User: Which surface of this bacterial DUF1844 domain-containing protein does my nanobody cover?

Target: MQSYALSAAECTLLHQAAGMAGDRLSRHENDAGVRVMETLIAQLETQPAKVRLSELQREVLGKMLMNISYDLLQADEDGQSALAETLAERLFEDEQGETE

Starting nanobody: QVQLQESGGGLVQAGGSLRLSCAASGNLISRLAMGWYRQAPGKEREFVASISDKGSTDYADSVKGRFTISRDNAKNTVYLQMNSLKPEDTAVYYCAVSFFFPPIPGLDFDYWGQGTQVTVSS

Co-folded model of the target and the binder:
């Protein structure tokens, strides 16, 4: 589990990513995965200053954020697309190298 | 924007080999699953092979042991080595990418190329 500080815009994007992940997991009859995403969605609806994510959640959500980023580019929403891509990179990256 | 360009198709005799390539453009392509589908005339598109961002592969039963999927992340390219080709392998072959992890063949591929024709003569 790792903690991520979120802006309001990042929280909105992550909420969308969790919804998309839940929909895909539902189509694959992965009920446990759906419940994980529903719990995360409920947390994000409070607009928290930060969120804790497991390695698996980071992987799934990072990929959904890439989907969002590509969709936003096709809709000419370049600023929001770049934000989604940057958030995806944060979720994909290993937090190693911090020395505090 | 993802763009996918297939190449390497053509006419080949049964028992022969072809290597298909798909060059992908897009940010963080190395974090996406890539795959191949094919569609013969009058048939539905069918799964051929996929490779995850971590290198795990999956194959349709009809091609196991004959086809090999691989990727080169430095070039953002996926390959399909097709050996021991049969006339029933004749189809348009499509490259695809998936944002979902883990991908489920046939359900989770989000962007597709225009395809390359493979024709296997007897």
């Amino acid at each position: 589990m790792q903690s991520y500080a979120l802006s309001a815009a990042e929280c909105t994007l992550l909420h969308q990513a969790a919804g998309m992940a839940g929909d895909r997991l539902s189509r694959h009859e992965n009920d446990a995965g759906v419940r994980v995403m529903e719990t995360l969605i409920a947390q994000l609806e409070t607009q928290p200053a930060k969120v804790r994510l497991s390695e698996l959640q980071r992987e799934v959500l990072g990929k959904m954020l890439m989907n969002i980023s590509y969709d936003l580019l096709q809709a000419d929403e370049d600023g929001q697309s770049a934000l989604a891509e940057t958030l995806a990179e944060r979720l994909f990256e290993d937090e190693q190298g911090e020395t505090e | 924007q993802v763009q996918l360009q297939e190449s390497g198709g053509g006419l080949v005799q049964a028992g022969g080999s072809l290597r298909l390539s798909c060059a992908a453009s897009g940010n963080l392509i190395s974090r996406l699953a890539m795959g191949w589908y094919r569609q013969a005339p009058g048939k539905e598109r069918e799964f051929v092979a996929s490779i995850s961002d971590k290198g795990s592969t999956d194959y349709a039963d009809s091609v196991k042991g004959r086809f090999t999927i691989s990727r080169d992340n430095a070039k953002n390219t996926v390959y399909l080595q097709m050996n021991s080709l049969k006339p029933e392998d004749t189809a348009v072959y499509y490259c695809a990418v998936s944002f979902f992890f883990p991908p489920i063949p046939g359900l989770d591929f989000d962007y597709w190329g225009q395809g390359t024709q493979v024709t296997v003569s007897s």

Model: It covers a helical face. The nanobody's CDR3 reaches from target Arg24, Leu25 and His28 across Met64 to Tyr70. CDR1 lies against target Met66 and Phe92, and CDR2 meets the charges of target Glu59 and Lys63. Numbering runs sequentially along each chain, without an antibody scheme. All structures and outcomes here are computed predictions, unverified by measurement.

User: Each round edits the best design so far, the parent. Tell me whether L32F+L107N affects binding.

Model: It seems to: predicted binding weakens, so the parent stays. In CDR1, Leu32 only grazes target Tyr70, while CDR3's Leu107 has no lasting contact. The variant cannot be placed reliably, so contacts don't explain the loss.

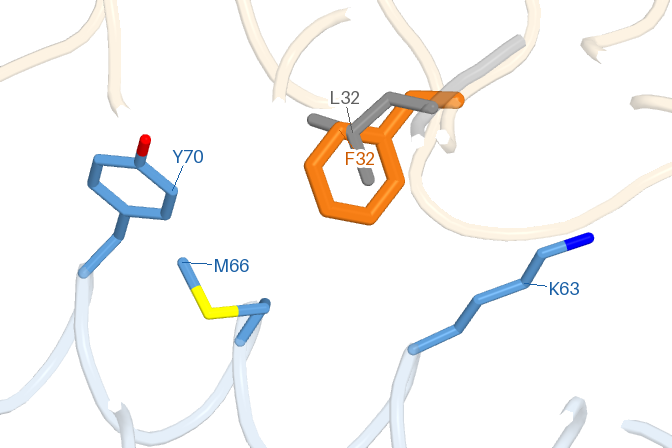
L32F near target Lys63, Met66 and Tyr70, with the old side chain gray, the new one orange and target residues blue. The close-ups each come from a single predicted structure, whose polar contacts are dashed; some don't hold up in repeat predictions, and the text doesn't count them.

User: Is L28T+F99R a poorer binder than the parent?

Model: Yes, it is predicted to be far poorer and is dropped. CDR1's Leu28 rests on target Met66, Glu89 and Phe92, and CDR3's Phe99 on target Met66, Asn67 and Tyr70. The variant's position is uncertain, but replacing both with polar residues probably sacrifices hydrophobic packing.

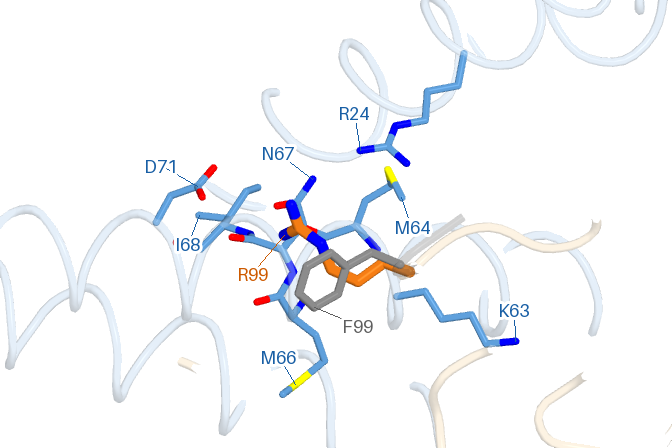
F99R, laid onto the parent's pose, near target Met66, Asn67 and Asp71.

User: Does F100S+P102I compromise recognition of the target?

Model: No, predicted recognition improves, and this becomes the parent. Within CDR3, Ile102 takes over Phe100's contacts with target Arg24, Leu25 and His28, whereas Pro102 has no steady partner. Little Ser100 only brushes the surface, and binder Phe101 gains target Ala21, Arg24 and Leu25. The loop seems to fit better, although its Asp108 loses a hydrogen bond to target His28. Neither swap can be credited alone.

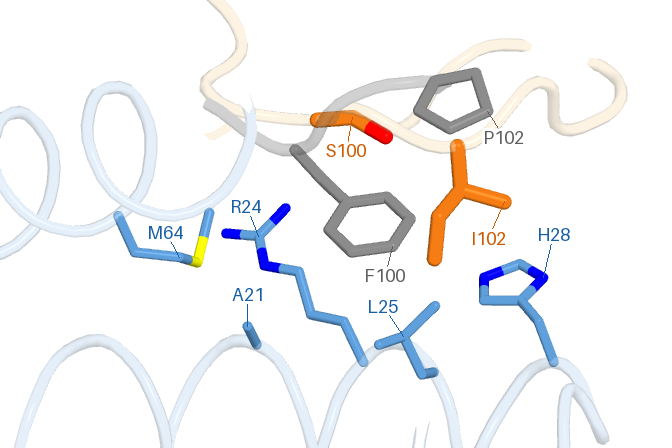
F100S+P102I beside target Arg24, Leu25 and His28.

User: True or false: R31Y+D110Q would outperform the parent.

Model: True, it is expected to bind better, and both swaps carry forward. CDR1's Tyr31 still lies on target Phe92, trading the arginine's hydrogen bond to that backbone for one to target Glu93. CDR3's position 110 exchanges a salt bridge with target Arg24 for a hydrogen bond to target Asn67. Binder Leu32 also gains target Met66, while binder Asn27 loses target Glu85. An aromatic partner may suit Phe92, but either swap could be responsible.

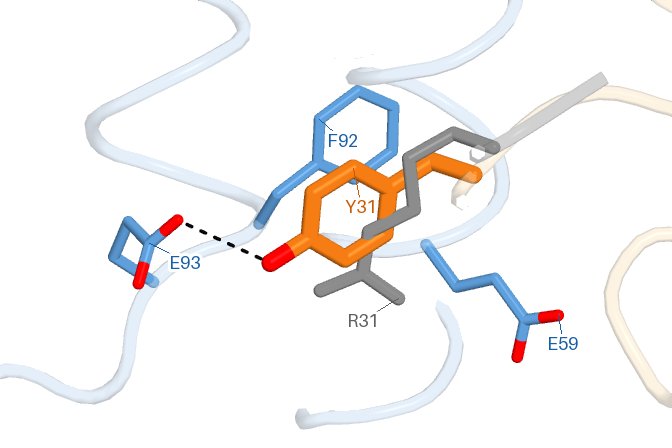
R31Y beside target Glu59, Phe92 and Glu93.

User: Should F99T+F101L go into affinity maturation?

Model: No; it seems to undermine predicted binding severely. Binder Thr99 keeps the ring's neighbours and adds hydrogen bonds to target Asn67 and, through backbone, Arg24. Binder Leu101 retains target Leu25, Val60 and Met64 but loses Ala21 and Arg24. The new bonds apparently cannot make up for two broad aromatic surfaces.

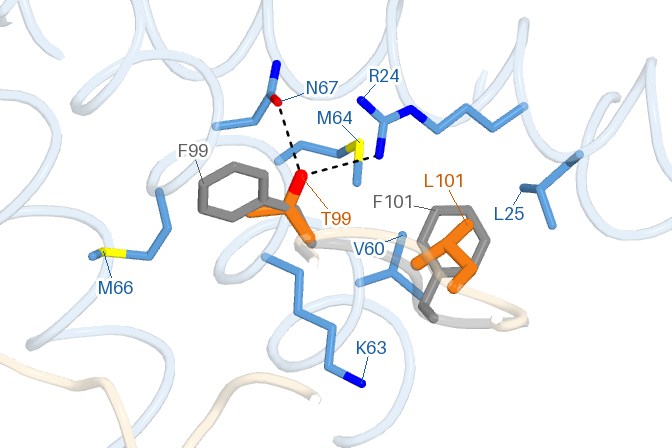
F99T+F101L among target Arg24, Leu25, Met64 and Asn67.

User: Does D58N make the association less stable?

Model: No, computed stability is about the same, and the parent is kept. Neither residue at this CDR2 position steadily touches the target, which may be why the charge matters little. Binder Leu28 loses target Phe92 and binder Gln110 loses target Asn67, without evident cost.

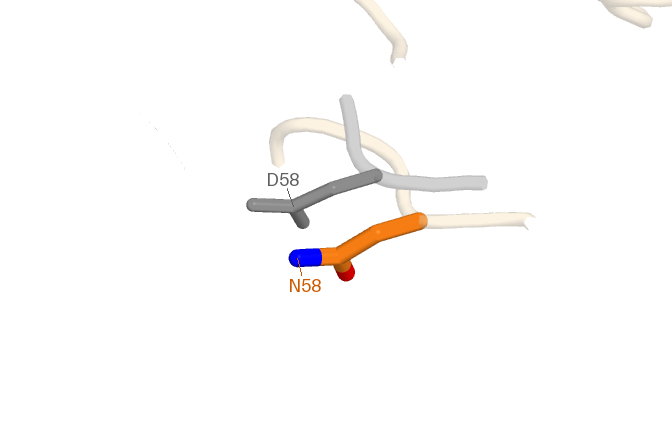
D58N, with no target residue close enough to draw.

User: Tell me whether K54N+F101I affects binding.

Model: It seems to: modelled binding weakens sharply, so neither is kept. CDR2's Lys54 forms a salt bridge with target Glu59, whereas Asn54 finds no partner. Binder Ile101 picks up target Lys63 but loses Arg24 and Met64. Both the missing charge and the missing ring could contribute.

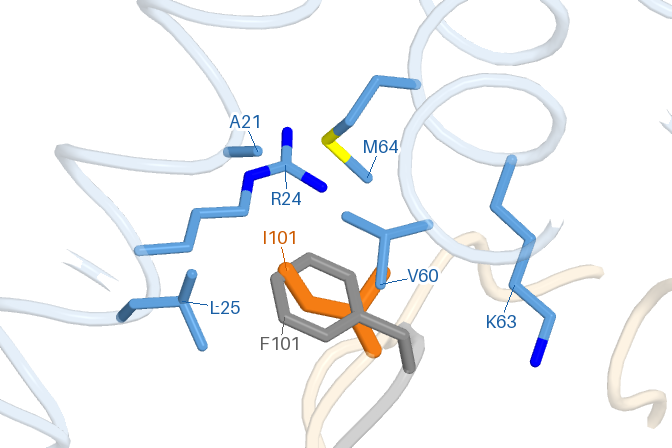
F101I among target Ala21, Leu25, Val60 and Lys63.

User: Is F99V+S100W a poorer binder than the parent?

Model: Yes, far poorer by prediction, and it is set aside. No dependable arrangement emerges. Valine may cover target Met66, Asn67 and Tyr70 less well than binder Phe99, and tryptophan may crowd the loop where serine just skims target Arg24 and Lys63.

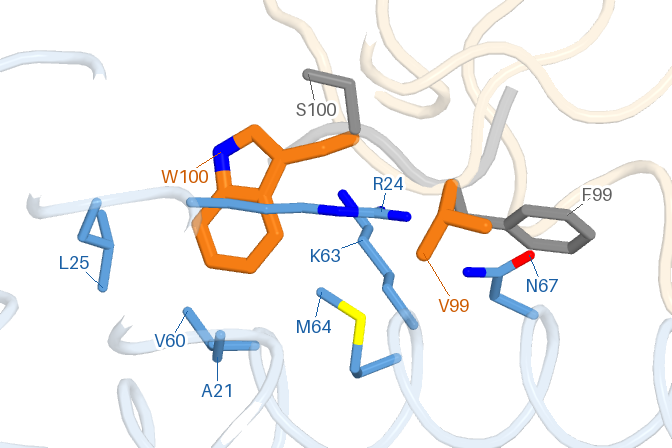
F99V+S100W near target Arg24, Lys63 and Asn67.

User: Does I29V+F101W compromise recognition?

Model: Yes, predicted recognition is badly compromised, and the parent stands. Shortening CDR1's Ile29 removes a faint touch on target Tyr70. Binder Trp101 meets the same target residues as the phenylalanine: Ala21, Arg24, Leu25, Val60 and Met64. Contacts thus explain little, though the larger ring may fit awkwardly.

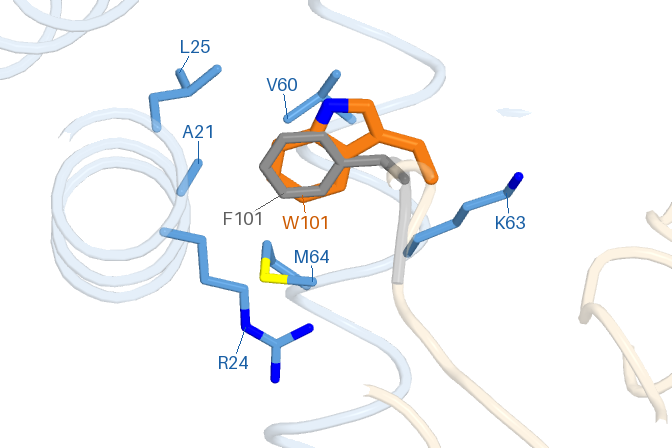
F101W among target Ala21, Leu25, Val60 and Met64.

User: True or false: N27H would outperform the parent.

Model: False, it is expected to underperform and is not adopted. The parent's Asn27 has no regular partner, while histidine reaches target Met66, Tyr70, Leu73 and Glu85 and hydrogen-bonds to Ser69. However, its CDR1 neighbour Leu28 loses target Met66 and Phe92, suggesting that the new contacts displace more useful ones.

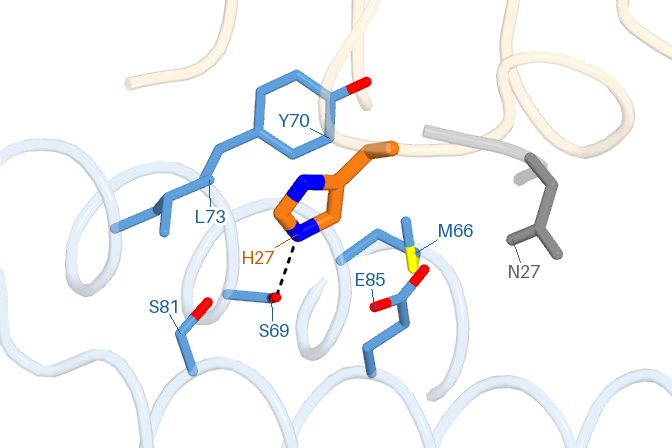
N27H, with the old binder laid onto the new pose, near target Ser69, Tyr70 and Glu85.

User: Should V97T go into affinity maturation?

Model: No; computed binding falls steeply. Val97, at the base of CDR3, sits against target Tyr70, and the variant has no trustworthy placement. Threonine is nearly the same shape but replaces a methyl with a hydroxyl, so this spot probably needs to be nonpolar.

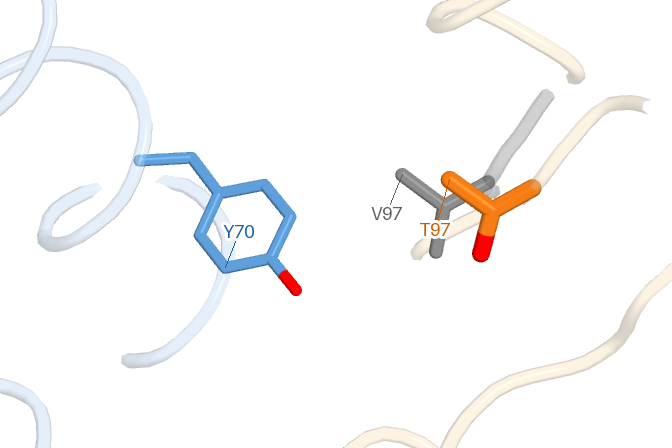
V97T beside target Tyr70.

User: Does L32M make the association less stable?

Model: Yes, the modelled association is less stable, so leucine stays. Binder Leu32 touches target Met66; methionine also reaches Lys63 and Phe92, while binder Tyr111 loses its hydrogen bond to the backbone of target Asp71. That loss, or the cost of ordering a flexible side chain, may outweigh the extra reach.

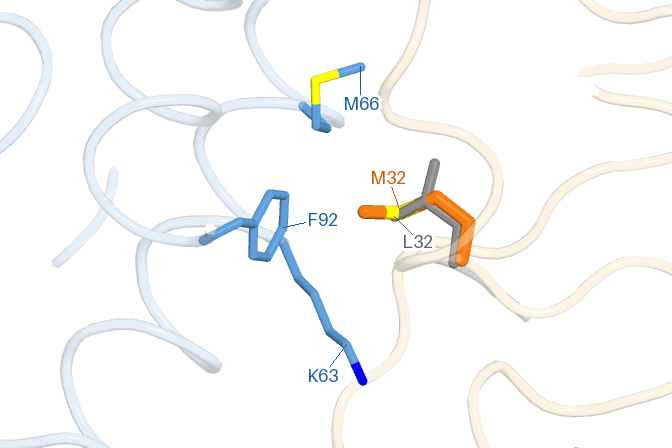
L32M near target Lys63, Met66 and Phe92.

User: Tell me whether F101Y+Y111F affects binding.

Model: It seems to: predicted binding weakens greatly, and the pair is discarded. The variant's position is unresolved. One swap brings a hydroxyl to the largely nonpolar patch around target Leu25, Val60 and Met64. The other removes one at the end of CDR3, where Tyr111 hydrogen-bonds to target Asp71. Either could hurt.

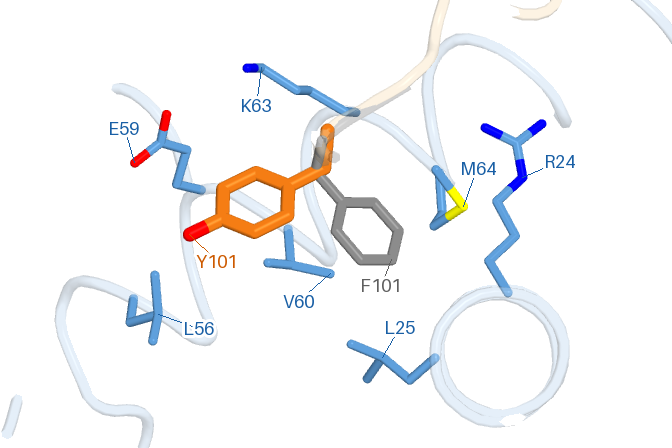
F101Y near target Leu25, Val60 and Met64.

User: Is F99Y+I102V a poorer binder than the parent?

Model: Yes, it is computed to be much poorer, so the parent remains. With no reliable structure, reasons are tentative. An added hydroxyl may not fit where binder Phe99 meets target Met66, Asn67 and Tyr70, and trimming binder Ile102 may loosen its hold on target His28.

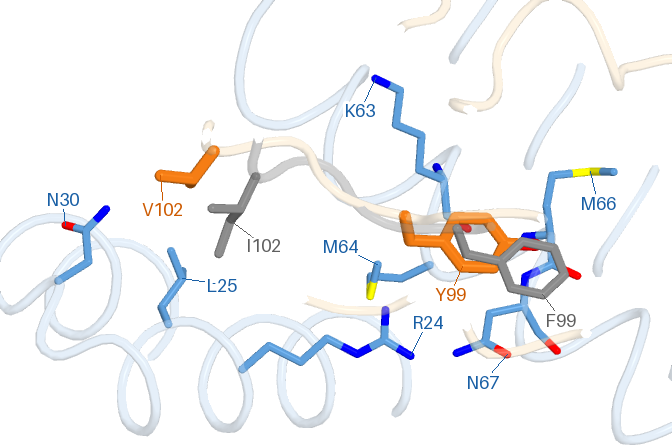
F99Y+I102V near target Arg24, Leu25, Met66 and Asn67.

User: Does I104G compromise recognition?

Model: No, predicted recognition improves, making this the new parent. CDR3's Ile104 leans on target His28, while glycine makes no lasting contact, so contacts don't explain the gain. Glycine's backbone freedom may relax the loop between its Pro103 and Pro105.

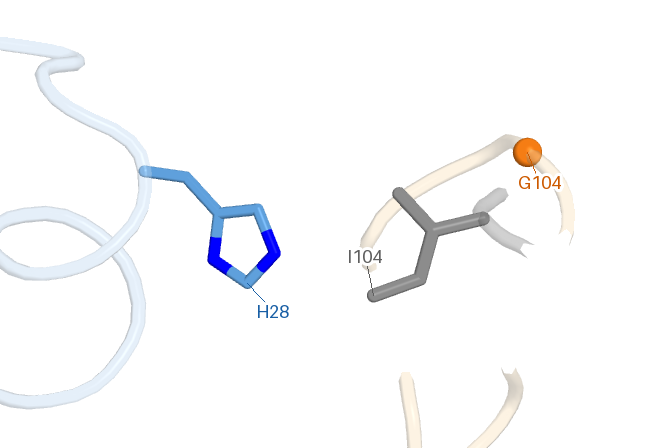
I104G beside target His28.

User: True or false: D53K+F101W would outperform the parent.

Model: False, it is predicted to fall far behind and is rejected. CDR2's Asp53 pairs with target Lys63; Lys53 pairs with target Glu59 instead, and binder Lys54 loses its own bridge there. Framework Val2 also leaves target Tyr70. Binder Trp101 again keeps the phenylalanine's neighbours. Its presence in two large losses makes it suspect, though neither round isolates it.

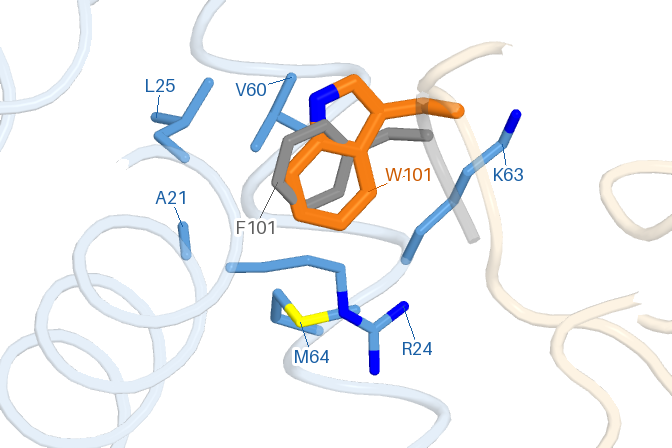
F101W among target Arg24, Leu25, Val60 and Met64.

User: Should K54Y go into affinity maturation?

Model: No; it is predicted to undermine binding. Binder Lys54's salt bridge with target Glu59 becomes a hydrogen bond, and binder Gln110 loses its bond to target Asn67. A positive charge probably suits that glutamate better than a neutral donor does.

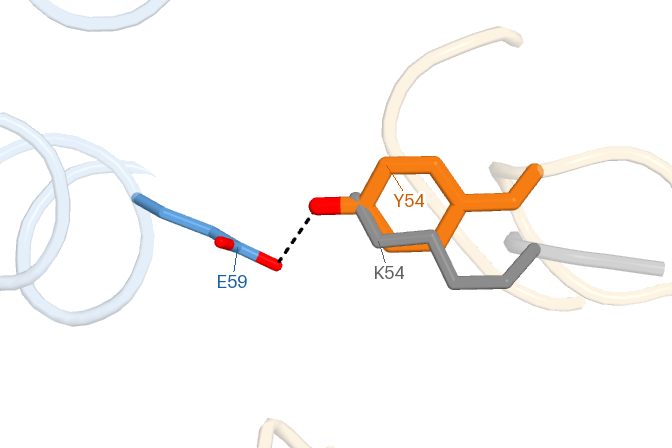
K54Y beside target Glu59.

User: Which design is best overall?

Model: The one carrying R31Y+F100S+P102I+I104G+D110Q. It is predicted to bind far better than the start, with moderate confidence in its interface.

Final nanobody: QVQLQESGGGLVQAGGSLRLSCAASGNLISYLAMGWYRQAPGKEREFVASISDKGSTDYADSVKGRFTISRDNAKNTVYLQMNSLKPEDTAVYYCAVSFSFIPGPGLDFQYWGQGTQVTVSS

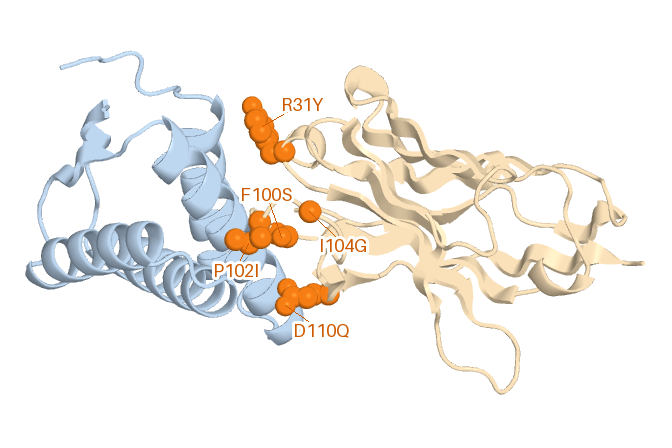
The whole final complex, target pale blue and binder pale orange, with side chains that differ from the start as orange spheres.

User: What does this target want from a binder?

Model: The predictions favor a nonpolar centre: binder Val97 against target Tyr70, binder Phe99 across target Met66, Asn67 and Tyr70, and binder Phe101 among target Ala21, Leu25, Val60 and Met64. Every replacement of either phenylalanine fares much worse, though always alongside another swap. Nearby in CDR3, they favor small Ser100 together with Ile102, and glycine at 104.

In CDR1, they favor leucines at 28 and 32 over target Met66. Binder Tyr31 on target Phe92 and binder Gln110 at target Asn67 help as a pair. The best design also keeps binder Asp53 and Lys54 opposite target Lys63 and Glu59, and binder Tyr111 bonded to target Asp71.

They argue against adding polarity to the centre, resizing its rings, removing the charge at binder position 54, or enlarging binder residues 27 and 32 just to reach more of the target.